# Fitting a Minibinder to Lentzea Carbonic Anhydrase

The surface this binder covers on Lentzea carbonic anhydrase consists of helices and loops rich in alanine, proline and glycine, with scattered polar side chains. Two helices of the 94-residue minibinder lie across it. All structures and binding outcomes here come from computation, and none was checked by experiment.

Target sequence: MQRLLDGNKRLLSSQTLHTQTLDQIRRHATGQSPYAQVFGCADSRVPVEAIFDEDFGDVFVTRTAGNVLSEPTIGTIEYGVVALNTPLIMVLGHQSCGAVKAAVEAAKDPAKTPQGALGALVSALVPAAQQVADRGGDVYAAALEAHIRATVATLQGNPVLAGRITDGRLRVVGASYDLATAKVTVY

Starting binder: NRYDEAAEINIEFLYNFIKASYRYAKATEKAYNKGDYEKAIRLFYQLAYSMRWLAEQYEYVLKNFDLDEKYKEKIYKDYEEMLKKFLKLAKKIF

Backbone model:
């Protein structure tokens, strides 16, 4: 975890180390050995490798709009643990998430739920929005935190992962990225 | 214990999916009773998506957490009641 946070600190101080070159790509052509994996949002402003100042092959990344798990994304995360032995899973949300905002509105009025598969994605987030609906303050930040914590809990209960978590070989954490400051804060 | 904490959070989300599904069902029935059948059908499809998430969360909770039998029976009953309401509403609309 500290290595990820150190990369973010370099970003915050404009002291990033990595450029993207063909030589870097060629060095990783024979395999990968990521030291962590990150499950992020698909938001174009949240590129995981850039946020943590990581090189090609350093992190294993899964992304979906609103950090919504599905069977394929869970299988991807399991691969990063079982096949690649990553000792850390970070579930990384971000403030001003469009999917979370849509879920807050749908929790107030079900008719505001988008149609189609986008509506299915938004409806996955509605329970987190409902959990915090009666709280004062920043409801969007609260809904995001509730969803990220629920996602962490889902992964912690996963039987493929649970033995490694119990043995201290794997840690699952939740975090948020602030679009305005570029800071990652662990929950 | 992180495993027990994970179980509690996932059960809470199961019941939040039940609550979300009831809210979609209520909105669907309201639109239907007003004669706004296009809106009722649209909301019914959103209810169906919510029921799909509910079914996935229900299966996940029962597969991955070792709950006592009385607690499993309560969860099953609450899930079954929501499923019955979904099916009743489907028959009303179609």
């Amino acid at each position: 975890m500290q290595r990820l946070l150190d990369g973010n600190k370099r970003l915050l101080s404009s002291q990033t180390l990595h450029t993207q070159t063909l030589d870097q790509i060629r060095r990783h052509a024979t395999g990968q050995s990521p030291y962590a994996q990150v499950f992020g949002c698909a938001d174009s402003r949240v590129p995981v490798e850039a946020i943590f100042d990581e090189d090609f092959g350093d992190v294993f990344v899964t992304r979906t709009a609103g950090n919504v798990l599905s069977e394929p994304t869970i299988g991807t995360i399991e691969y990063g643990v079982v096949a690649l032995n990553t000792p850390l899973i970070m579930v990384l949300g971000h403030q001003s998430c469009g999917a979370v905002k849509a879920a807050v509105e749908a929790a107030k009025d079900p008719a505001k739920t988008p149609q189609g598969a986008l509506g299915a994605l938004v409806s996955a987030l509605v329970p987190a929005a409902q959990q915090v609906a009666d709280r004062g303050g920043d409801v969007y930040a609260a809904a995001l935190e509730a969803h990220i914590r629920a996602t962490v809990a889902t992964l912690q209960g996963n039987p493929v992962l649970a033995g490694r978590i119990t043995d201290g070989r794997l840690r699952v954490v939740g975090a948020s990225y602030d679009l305005a400051t570029a800071k990652v804060t662990v929950y | 214990n992180r495993y027990d904490e994970a179980a509690e959070i996932n059960i809470e989300f199961l019941y939040n999916f039940i609550k979300a599904s009831y809210r979609y069902a209520k909105a669907t029935e309201k639109a239907y009773n007003k004669g706004d059948y296009e809106k009722a059908i649209r909301l019914f499809y959103q209810l169906a998506y919510s029921m799909r998430w509910l079914a996935e969360q229900y299966e996940y909770v029962l597969k991955n957490f070792d709950l006592d039998e009385k607690y499993k029976e309560k969860i099953y009953k609450d899930y079954e009641e929501m499923l019955k309401k979904f099916l009743k509403l489907a028959k009303k609309i179609f």

Each mutant is made from the running best binder, initially this one, and compared with it.

## 1. Phe17→Leu

Can leucine replace Phe17 in the binder's first helix?

Prediction: The mutant ranks far lower. Phe17 rests on target Ala124 and Pro127, whereas the leucine mutant cannot be placed reliably. The smaller side chain may cover this nonpolar patch poorly.

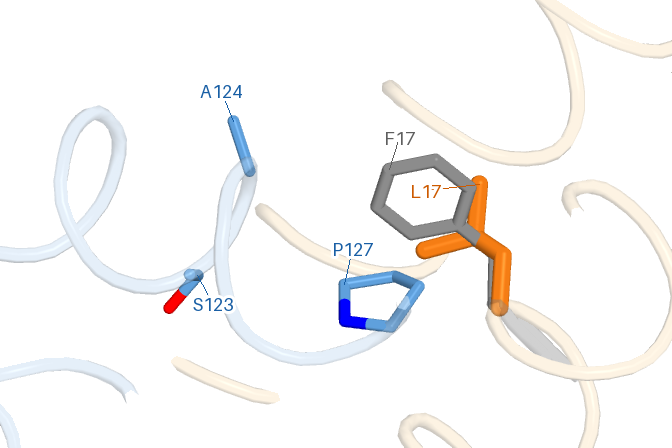
Phe17→Leu, with the old side chain gray, the new orange, and target Ser123, Ala124 and Pro127 blue. Here and below, any dashes link polar atoms that lie close in one sampled model; the text goes by what most predictions agree on, which may be fewer bonds.

## 2. Phe17→Met

What about flexible methionine there?

Prediction: It scores below the running best, so Phe17 stays. Again no dependable binding arrangement emerges, suggesting that target Ala124 and Pro127 suit a flat ring better than a hydrophobic chain.

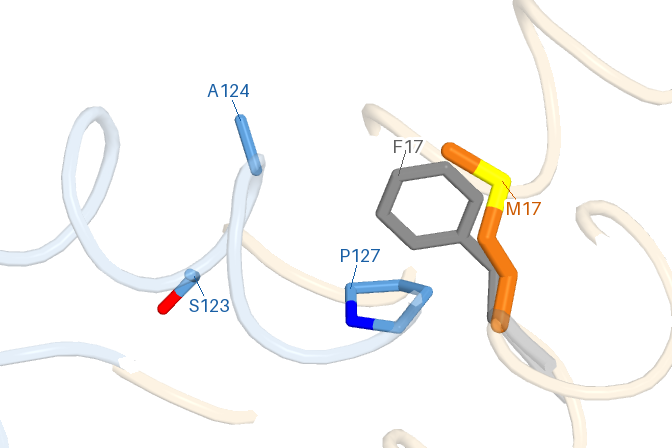
Phe17→Met beside target Ser123, Ala124 and Pro127.

## 3. Gln46→Asn

What happens when Gln46, in the binder's second helix, shortens to asparagine?

Prediction: Predicted affinity increases, and Asn46 is carried forward. Both amides touch target Thr113, but glutamine's hydrogen bond to the target's Pro114 backbone disappears. These contacts do not explain the gain.

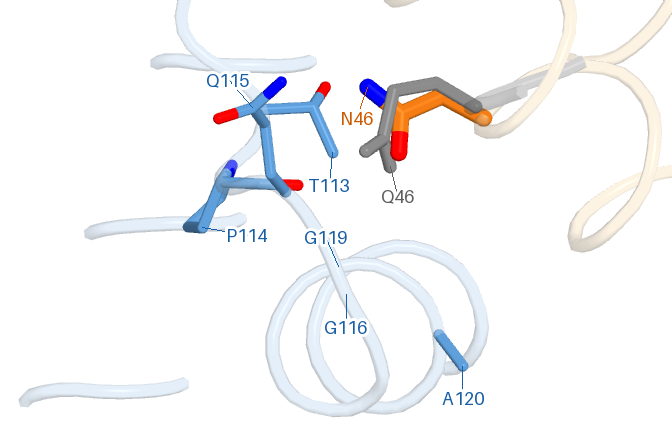
Gln46→Asn near target Thr113, Pro114 and Gln115.

## 4. Glu12→Arg

Does reversing this first-helix charge matter?

Prediction: The rank is about the same, and Glu12 stays. Arginine trades a hydrogen bond with target Gln131 for packing against it. Binder Phe13, Lys19 and Arg23 also gain contacts, without net benefit.

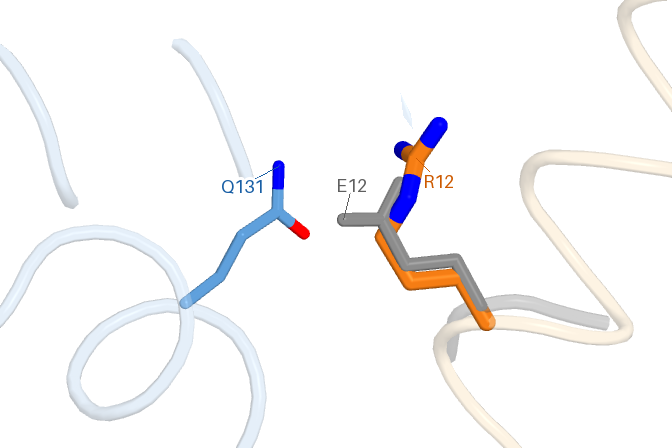
Glu12→Arg beside target Gln131.

## 5. Ile9→Trp

How does bulky tryptophan fare at first-helix position 9?

Prediction: It is predicted to bind worse and is dropped. Isoleucine covers target Ala150 and Ala153; tryptophan keeps Ala153 but exchanges Ala150 for Arg149. Despite new hydrogen bonds elsewhere, a compact side chain seems to fit the alanine pair better.

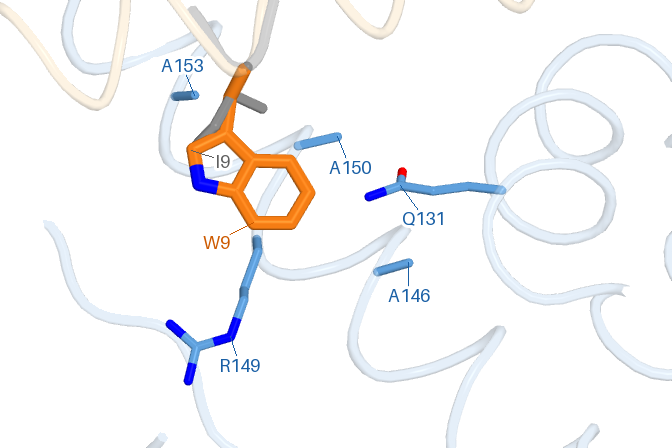
Ile9→Trp near target Arg149, Ala150 and Ala153.

## 6. Asn16→Phe

What if an aromatic ring replaces this first-helix amide?

Prediction: The mutant ranks higher and becomes the running best. Asn16 touched target Pro127 and hydrogen-bonded through its backbone to Gln130. Phenylalanine lies against Pro127, Gln130 and Gln131, probably burying more surface. Binder Lys19, Ala20 and Arg23 gain contacts, while Tyr60 loses a hydrogen bond.

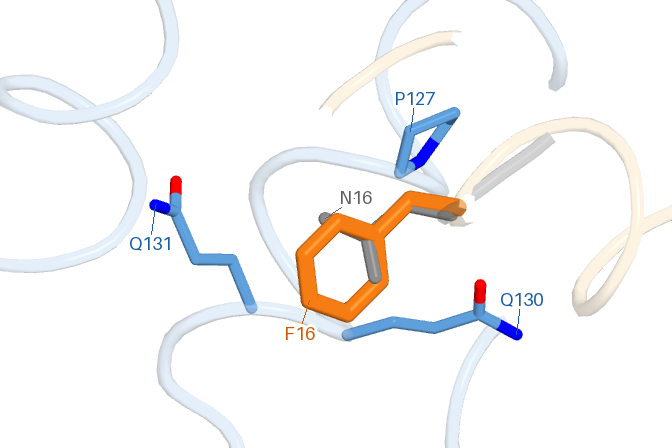
Asn16→Phe beside target Pro127, Gln130 and Gln131.

## 7. Phe13→Glu and Tyr60→Asp

What follows when a ring on each binder helix becomes an acid?

Prediction: Predicted affinity decreases sharply, and neither change is kept. Phe13 covered target Pro127, Ala128, Gln131 and Ala150, while Tyr60 met target Thr154 and Gly157. The mutant has no reliable placement. Burying charges is probably costly, though neither change can be blamed alone.

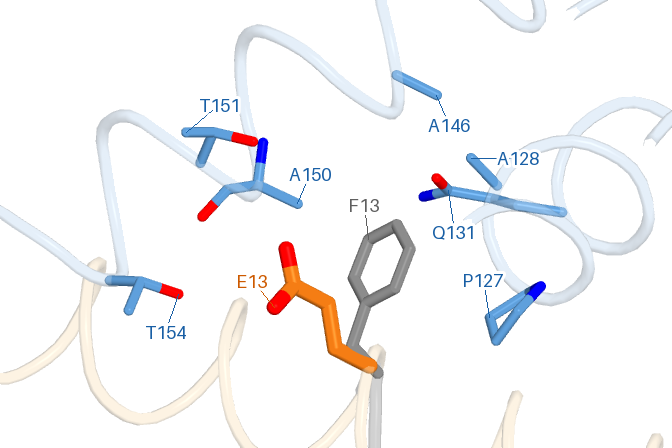
Phe13→Glu, overlaid on the earlier design's pose, near target Pro127, Ala128, Gln131 and Ala150.

## 8. Glu12→Asp and Lys19→Leu

How about a shorter acid and a leucine along the first helix?

Prediction: The pair scores about level with the running best and is not adopted. Asp12 loses the hydrogen bond to target Gln131, suggesting it is dispensable. Leu19 touches target Gln130, as lysine did.

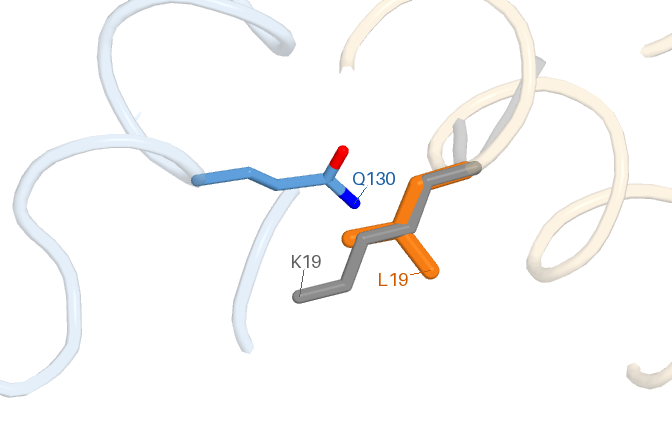
Lys19→Leu beside target Gln130.

## 9. Phe16→Leu and Leu43→Ile

What do these nonpolar swaps, one per helix, do together?

Prediction: The mutant is predicted to bind better, and both are kept. Leu16 retains target Pro127 and Gln131, and its backbone hydrogen-bonds to Gln130. Ile43 keeps target Ala111 but leaves Pro110. Elsewhere, binder Tyr24 reaches target Ser123, and binder Asn46 bonds to the target's Pro114 backbone. The helices may settle more snugly, through either change or both.

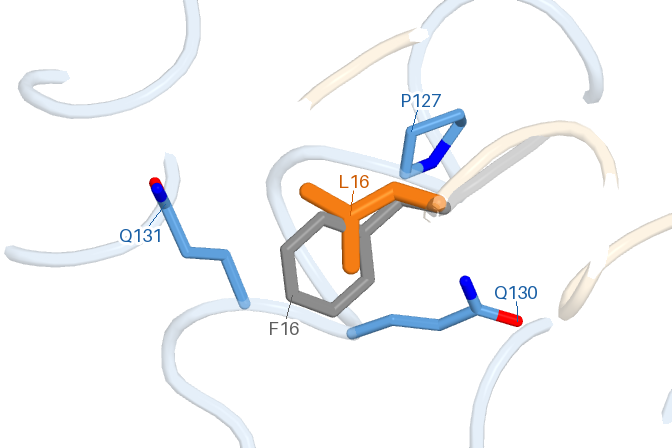
Phe16→Leu near target Pro127, Gln130 and Gln131.

## 10. Leu16→Ile

Does it matter where this side chain branches?

Prediction: Isoleucine scores far below leucine, which stays. Leucine's fit against target Pro127 and Gln131 gives way to an uncertain placement. Branching next to the backbone may crowd the interface or strain the helix.

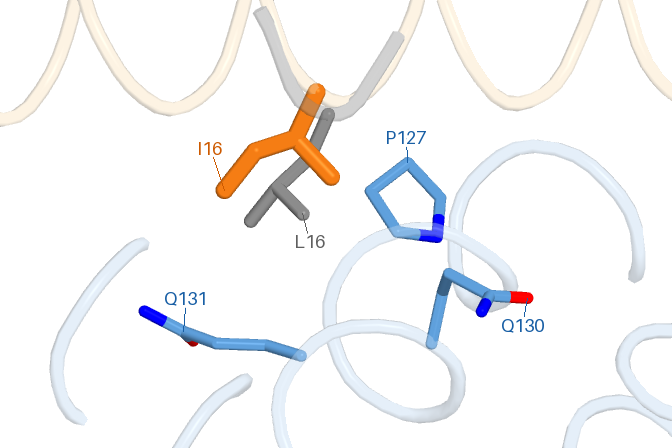
Leu16→Ile beside target Pro127, Gln130 and Gln131.

## 11. Glu12→Ala and Phe17→Lys

What if the first helix loses an acid and gains a lysine?

Prediction: The mutant ranks much lower and is discarded. Ala12 lets go of target Gln131; Lys17 keeps target Pro127 but loses Ala124. Earlier mutants make position 17 the likelier cause, though this pair cannot prove it.

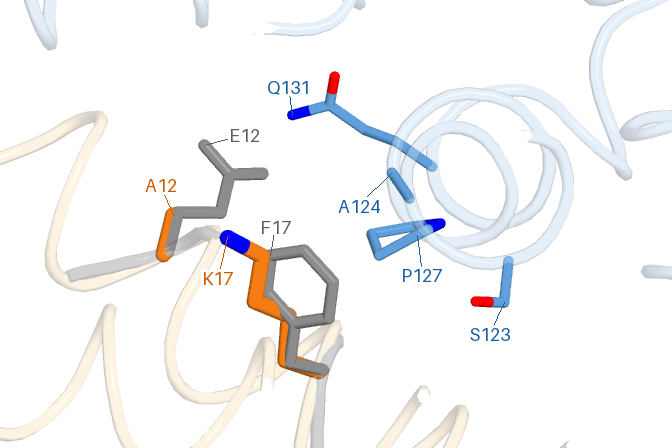
Phe17→Lys and Glu12→Ala with target Ser123, Ala124, Pro127 and Gln131.

## 12. Leu16→Thr and Tyr60→His

How do smaller, more polar residues fare at these positions?

Prediction: Predicted affinity decreases, so both are dropped. Their packing partners remain, but hydrogen bonds to target Gln130 and Thr154 vanish, as does binder Arg23's bond to target Lys108. Threonine branches like isoleucine, which may contribute, but its effect is not isolated.

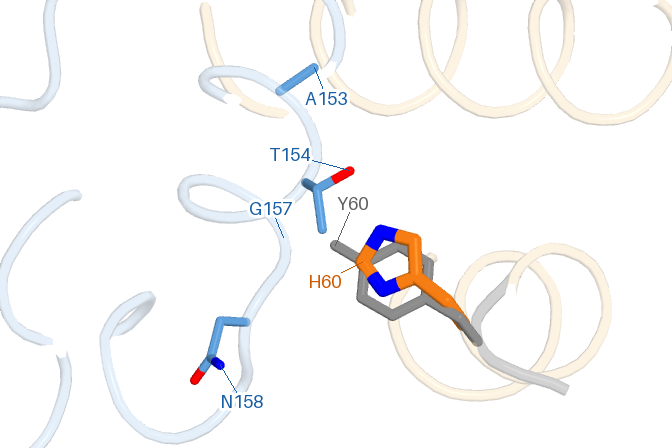
Tyr60→His near target Ala153, Thr154, Gly157 and Asn158.

## 13. Arg2→Val and Tyr45→Glu

What comes of valine early in the first helix and glutamate in the second?

Prediction: The mutant scores above the running best and replaces it. Arg2 sat near target Arg171, whereas Val2 rests on target Gln156. Glu45 only grazes target Gln115 and Gly116, where tyrosine had no lasting contact, and binder Arg42 gains a backbone hydrogen bond to Gln115. Relief of charge repulsion is plausible, but either change could be responsible.

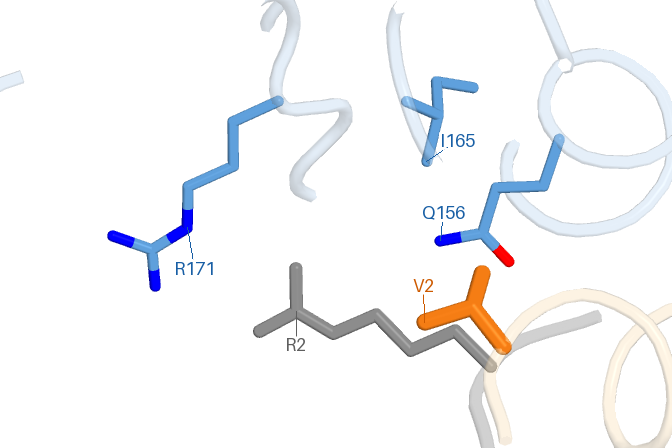
Arg2→Val near target Gln156, Ile165 and Arg171.

## 14. Arg42→Leu

Can leucine stand in for this second-helix arginine?

Prediction: Predicted affinity is essentially unchanged, and Arg42 remains. Leucine still leans on target Gln115 but lacks the backbone hydrogen bond, so packing may suffice here.

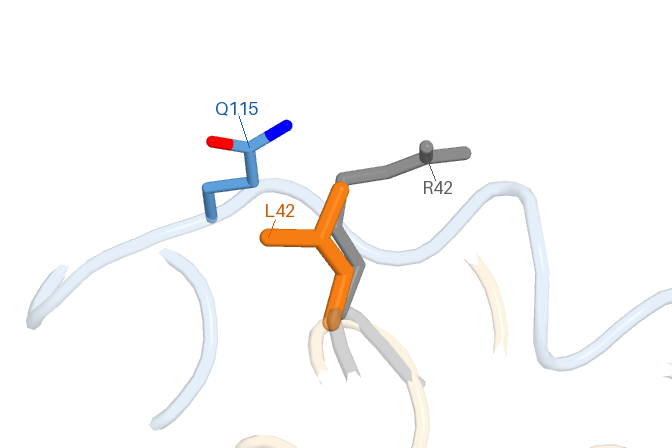
Arg42→Leu beside target Gln115.

## 15. Glu56→Arg

What does this second-helix charge reversal do?

Prediction: The two designs rank about equally, and Glu56 stays. Neither side chain steadily touches the target, which probably explains the indifference. Binder Arg42 loses its hydrogen bond to target Gln115 at no apparent cost.

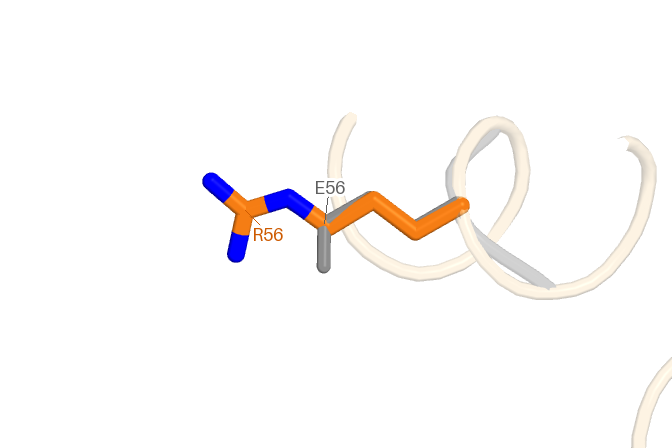
Glu56→Arg, with no target residue close enough to draw.

## 16. Val2→Tyr

What if binder position 2 carries a tyrosine?

Prediction: It is predicted to bind about as well, and Val2 is retained. Tyrosine keeps target Gln156, reaches Ile165, and hydrogen-bonds to Thr166 and the Ala162 backbone. The contacts leave the tie unexplained.

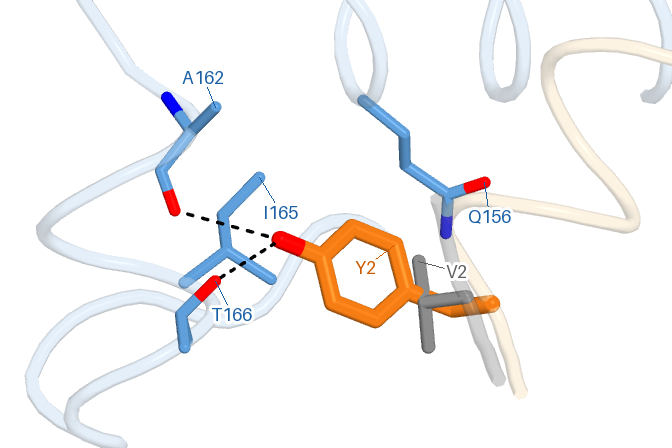
Val2→Tyr near target Gln156, Ala162, Ile165 and Thr166.

## What does this target want?

The best design is mutant 13, which ranks far higher than the start. It carries Arg2→Val, Asn16→Leu, Leu43→Ile, Tyr45→Glu and Gln46→Asn.

Final binder: NVYDEAAEINIEFLYLFIKASYRYAKATEKAYNKGDYEKAIRIFENLAYSMRWLAEQYEYVLKNFDLDEKYKEKIYKDYEEMLKKFLKLAKKIF

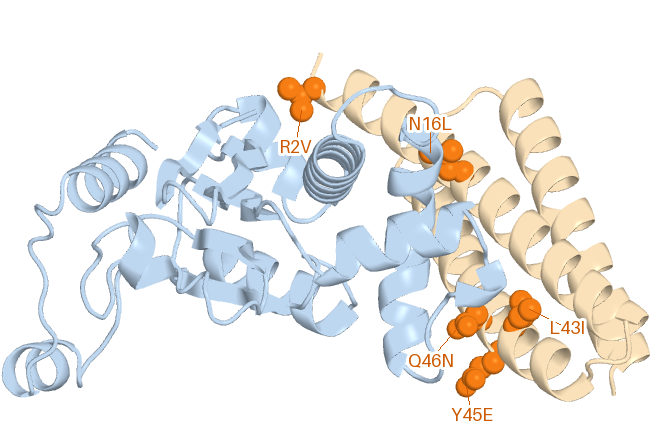
The final complex, with the target pale blue, the binder pale orange, and side chains that differ from the start as orange spheres.

On the binder's first helix, the predictions favor a nonpolar face over the target's alanines and Pro127: compact Ile9, aromatic Phe17, probably Phe13, and leucine or phenylalanine at 16. On the second, they favor Asn46 and probably Tyr60. Ile43, Glu45 and an uncharged position 2 gained only within paired changes. Binder Asn10, Tyr24 and Trp53 supply modelled hydrogen bonds but were never varied, while positions 12, 19, 42 and 56 appear tolerant.

The predictions argue against losing the ring at 17, placing tryptophan at 9, or branching next to the backbone at 16. More tentatively, they disfavor charges at 13, 17 and 60, and a positive side chain near target Arg171.